A lysine on one helix of the target, a four helix bundle protein, lies between a tyrosine and a glutamate of the starting nanobody. Around it are acidic side chains and a largely nonpolar patch on another helix.

Target: MHNFKELKVWLQGISLSRLIFEITKAFPSEHKFSLDSQMFRSAISIPSNIAEGCSRKSEKDFRRFLDIALGSSFELETQIIIAKEVDLVTQEQYSELIYKTAEIQKMLNGLIKCLNS

Starting nanobody: EVQLVESGGGLVQPGGSLRLSCAASGFKLKLFYMSWVRQAPGKGLEWIGRINYDGSTKYNPSLESLVTISRDNSKNTLYLQMNSLRAEDTATYYCARESASDSPNPLDALNYWGQGTTVTVSS

Numbering runs sequentially along each chain. All structures and binding changes here are computed predictions, not measurements. Each design mutates the parent sequence, the best nanobody so far, and its mutations are kept only if it ranks higher.

## Design 1: D102G

Problem: Evaluate D102G against the parent sequence.

Solution: It probably outperforms the parent and is kept. In CDR3, Asp102 hydrogen-bonds to target Gln12, whereas glycine only grazes target Lys8. These contacts do not explain the gain.

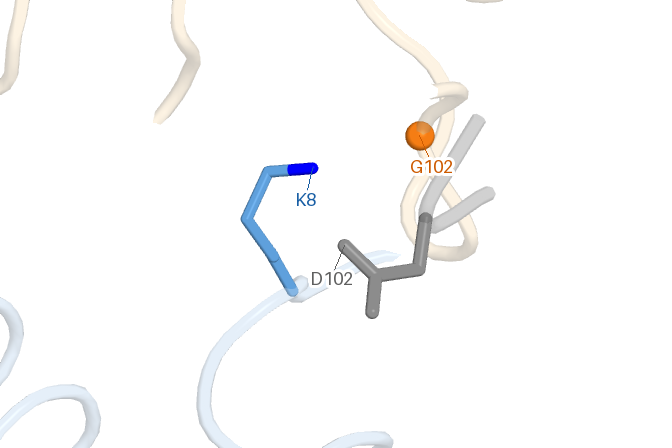
D102G near target Lys8, with the old binder laid onto the new pose (old side chain gray, new orange, target residues blue). Dashes in these pictures mark polar contacts in a single prediction; the text goes by what most predictions agree on, which may be fewer bonds.

## Design 2: E98Q

Problem: Is binding better after E98Q, or not?

Solution: It is predicted to be far worse. Glu98 in CDR3 packs against target Lys8 and forms a salt bridge with it. With glutamine, similar in size but neutral, no reliable complex emerges, suggesting that the charge matters.

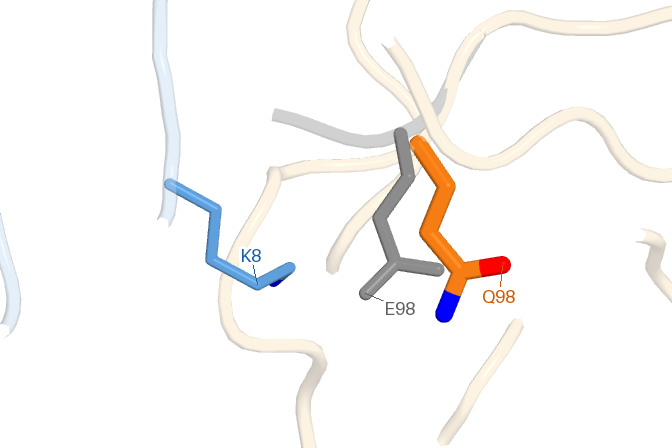
E98Q beside target Lys8, overlaid on the parent's pose.

## Design 3: R97D

Problem: Does the R97D variant bind more tightly or more loosely?

Solution: Far more loosely, by prediction. Arg97 in CDR3 pairs with target Glu6, and the variant cannot be placed with confidence. Aspartate plausibly turns attraction into repulsion.

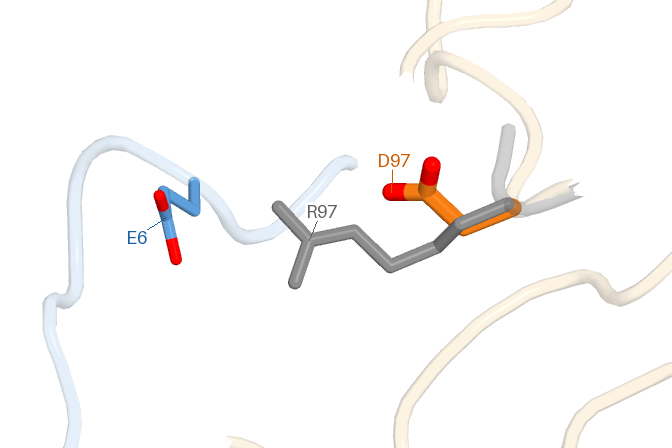
R97D beside target Glu6, overlaid on the parent's pose.

## Design 4: Y53T/S101G

Problem: Would Y53T/S101G disrupt binding?

Solution: Yes, severe disruption is predicted. Tyr53 in CDR2 covers target Met107, Gly110 and Leu111, while Ser101 in CDR3 only brushes target Lys8 and Leu11. The variant's placement is uncertain. Losing the ring is a plausible cause, but neither mutation is tested alone.

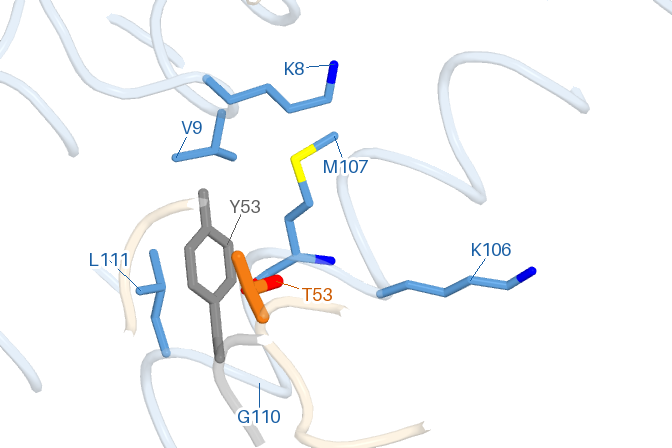
Y53T near target Met107, Gly110 and Leu111.

## Design 5: K30N/Y53W

Problem: How does K30N/Y53W compare with the parent sequence?

Solution: It probably falls far short, and no dependable pose emerges. Lys30 in CDR1 pairs with target Glu59 and rests on target Cys114. Asparagine removes its charge, while tryptophan may crowd the patch under binder Tyr53. Either could be responsible.

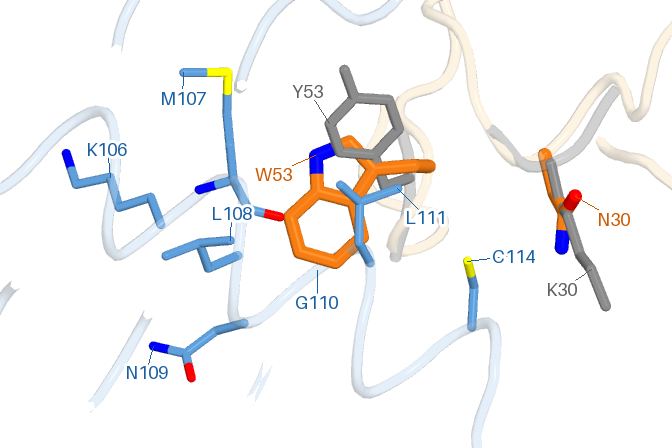
K30N/Y53W near target Met107, Leu111 and Cys114, overlaid on the parent's pose.

## Design 6: A100K/G102Q

Problem: Does A100K/G102Q improve binding?

Solution: No, predicted binding is much worse. In CDR3, Ala100 sits against target Glu6 and Leu11, and Gly102 skims target Lys8. Long polar replacements may fit poorly, but the variant's position is too uncertain to show how.

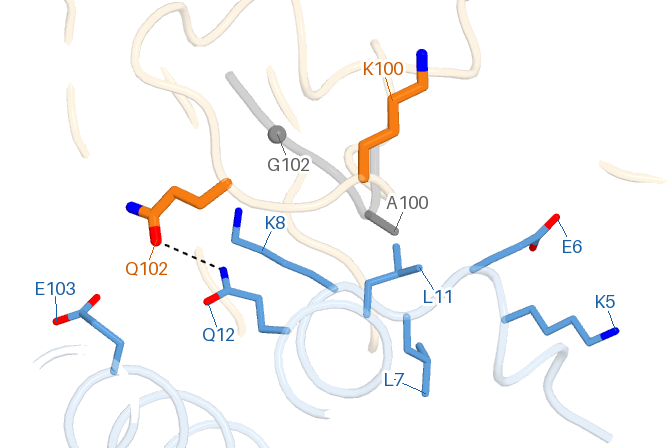
A100K/G102Q near target Glu6, Lys8, Leu11 and Gln12.

## Design 7: N52Q

Problem: Does N52Q tighten or loosen binding?

Solution: It is predicted to tighten binding and is kept. Neither side chain at this CDR2 position touches the target consistently, but neighboring Tyr53 gains hydrogen bonds to the backbone of target Lys8 and Val9. The benefit may therefore be indirect.

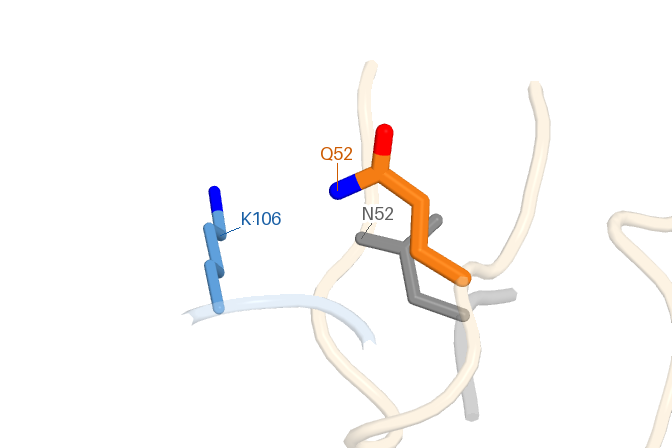
N52Q near target Lys106.

## Design 8: K58E/A100F

Problem: Would K58E/A100F disrupt binding?

Solution: No, it enhances predicted binding, and both mutations are kept. In CDR2, Lys58 has no steady contact, whereas Glu58 forms a salt bridge with target Lys106. Binder Phe100 spreads over target Leu11, Gln12 and Ser15, where alanine meets Glu6 and Leu11. Both charge pairing and broader packing could help.

Elsewhere, binder Tyr33 reaches target Met107, and binder Gln52 hydrogen-bonds to target Lys106. Target Lys8 loses its backbone bond to binder Tyr53 and its packing with binder Glu98, though the salt bridge remains.

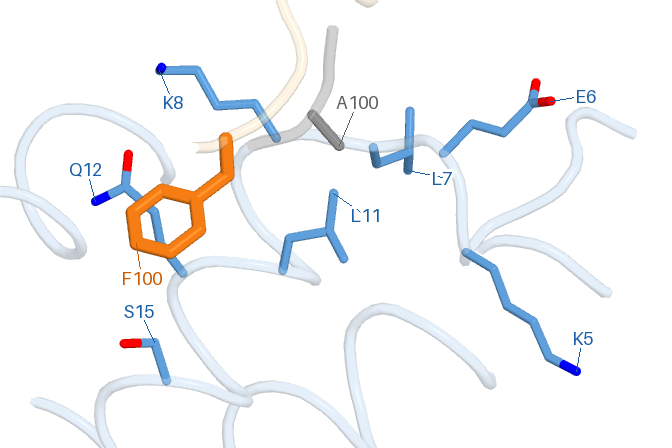
A100F near target Leu11, Gln12 and Ser15.

## Design 9: Y33V

Problem: Evaluate the effect of Y33V.

Solution: It probably underperforms the parent sequence by a wide margin. Tyr33 in CDR1 lies against target Lys8 and Met107. The variant finds no convincing pose, perhaps because valine is too short to span them.

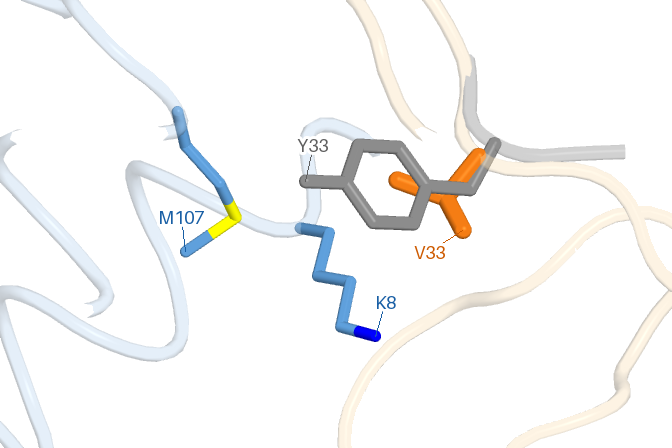
Y33V near target Lys8 and Met107.

## Design 10: S99V

Problem: Is binding better after S99V?

Solution: No, it is computed to be far worse. Ser99 in CDR3 makes a backbone hydrogen bond to target Lys8. Valine only grazes target Lys8 and Leu11, and binder Asp54 leaves target Gly110. Since valine has the same backbone atoms, its branched side chain may be shifting the loop.

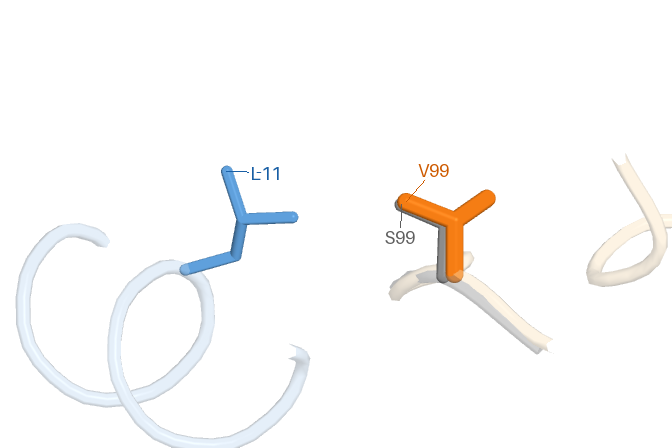
S99V near target Leu11.

## Design 11: F100Q

Problem: Does F100Q hold the target more tightly or more loosely?

Solution: Much more loosely, according to the prediction. Binder Phe100 covers target Leu11, Gln12 and Ser15, while glutamine retains only Leu11. A broad nonpolar ring seems to suit this helix face better than a flexible amide.

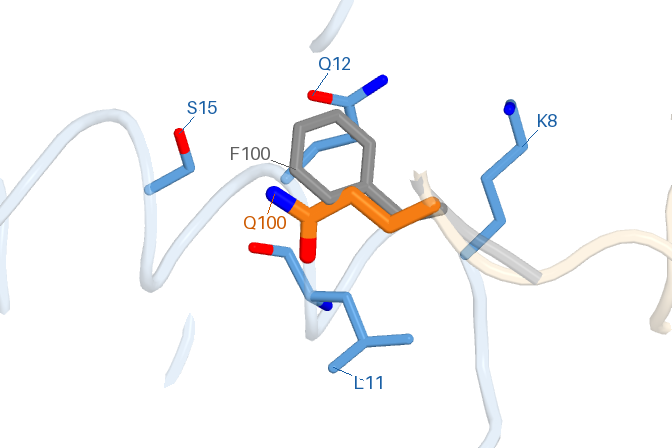
F100Q near target Leu11, Gln12 and Ser15.

## Design 12: F27T/K30F

Problem: Would F27T/K30F disturb binding?

Solution: Yes, modelled binding suffers greatly. Position 27 in CDR1 has no stable target contact before or after. Binder Phe30 touches target Cys114 and Leu115 but gives up lysine's salt bridge to target Glu59.

Binder Tyr53 regains its bond to the target's Lys8 backbone, while binder Tyr33, Gln52 and Asp54 lose target Met107, Lys106 and Gly110, respectively. The lost charge, a reshaped loop or both may be responsible.

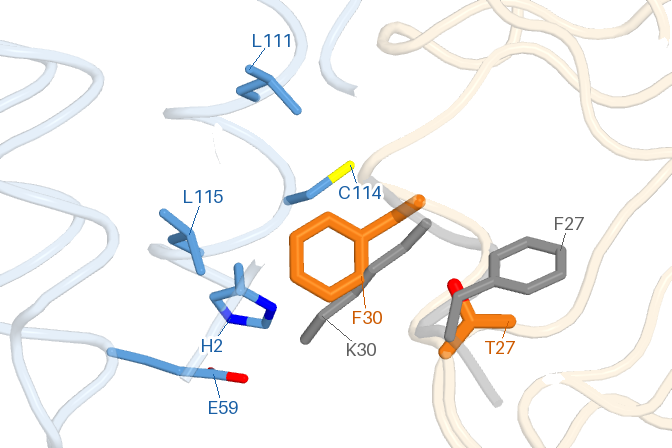
F27T/K30F near target Glu59, Cys114 and Leu115.

## Design 13: F27L/Y53A

Problem: Compare F27L/Y53A with the parent sequence.

Solution: It probably performs far worse, with no trustworthy pose. Binder Phe27 makes no lasting target contact, but binder Tyr53 hydrogen-bonds to the target's Val9 backbone and packs against its Val9, Met107, Gly110 and Leu111. Alanine is unlikely to replace that, although F27L may contribute.

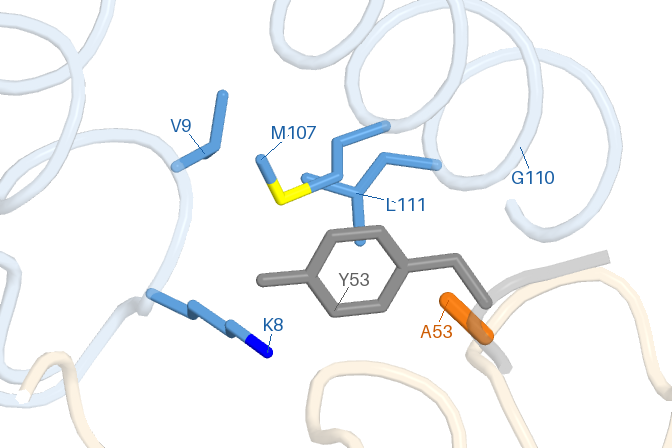
Y53A near target Val9, Met107, Gly110 and Leu111.

## Design 14: Y33W/Y53V

Problem: Is binding better with Y33W/Y53V, or not?

Solution: It is expected to be much worse, and the complex is unresolved. Tryptophan may be too bulky where binder Tyr33 meets target Lys8 and Met107, while valine lacks binder Tyr53's ring and hydroxyl. Their effects cannot be separated.

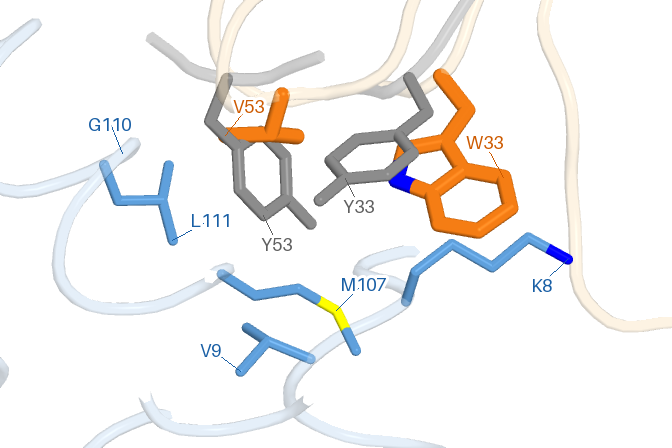
Y33W/Y53V near target Lys8, Val9 and Met107.

## Design 15: Y53F

Problem: Is binding tighter or looser with Y53F?

Solution: Far looser, the prediction indicates. Phenylalanine still covers target Met107, Gly110 and Leu111, but loses both the hydrogen bond and the packing at target Val9. Only the hydroxyl is removed, which suggests that it helps anchor the ring.

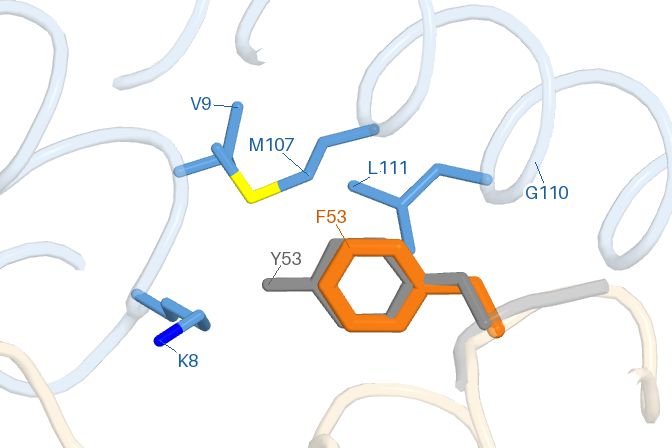
Y53F near target Val9, Met107, Gly110 and Leu111.

## Design 16: E98K/F100L

Problem: Would E98K/F100L disrupt binding?

Solution: Yes, predicted binding drops sharply, leaving no credible pose. Lysine may repel target Lys8, the partner of binder Glu98, and leucine offers less surface than phenylalanine to target Leu11, Gln12 and Ser15. Both positions are also sensitive to single mutations.

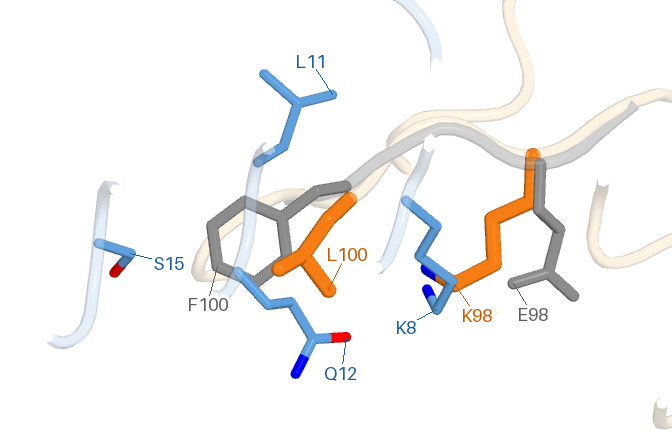
E98K/F100L near target Lys8, Leu11, Gln12 and Ser15, overlaid on the parent's pose.

## Design 17: Y33E

Problem: Evaluate Y33E against the parent sequence.

Solution: It probably does far worse. Glutamate trades tyrosine's packing against target Lys8 and Met107 for a salt bridge to that lysine, which now lies near the binder's like-charged Arg50. Binder Tyr53 also loses its hold on target Val9, and binder Asp54 leaves target Gly110. The new charge pair apparently cannot replace the ring.

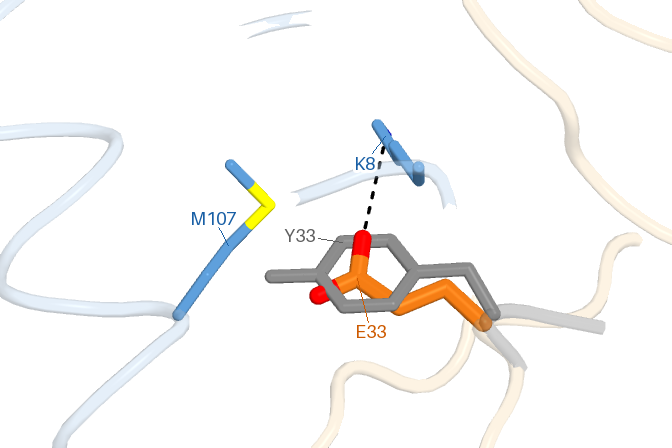
Y33E near target Lys8 and Met107.

## What this target wants

The best is Design 8, which carries N52Q/K58E/A100F/D102G and ranks far above the start, with a confidently predicted interface.

Final nanobody: EVQLVESGGGLVQPGGSLRLSCAASGFKLKLFYMSWVRQAPGKGLEWIGRIQYDGSTEYNPSLESLVTISRDNSKNTLYLQMNSLRAEDTATYYCARESFSGSPNPLDALNYWGQGTTVTVSS

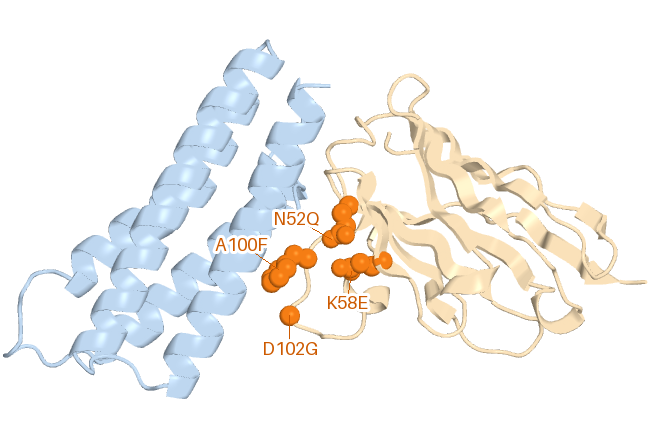
The final complex, with the target pale blue, the binder pale orange and side chains that differ from the start as orange spheres.

The predictions favor complementary charges, most clearly binder Arg97 against target Glu6 and binder Glu98 against target Lys8. Binder Lys28 and Lys30 pair with target Glu59, and binder Glu58 with target Lys106, though their separate contributions are untested.

They also favor aromatic rings on the helices: binder Tyr33 across target Lys8 and Met107, binder Phe100 over target Leu11, Gln12 and Ser15, and binder Tyr53 on the target's Met107 patch, with its hydroxyl available to the target's Val9 backbone. In the binder's supporting positions, Gln52, Ser99 and Gly102 are preferred.

The changes to avoid, by these predictions, are neutralizing or reversing the CDR3 salt-bridge charges, replacing the interface rings with small or polar side chains, removing Tyr53's hydroxyl and putting a branched valine at position 99.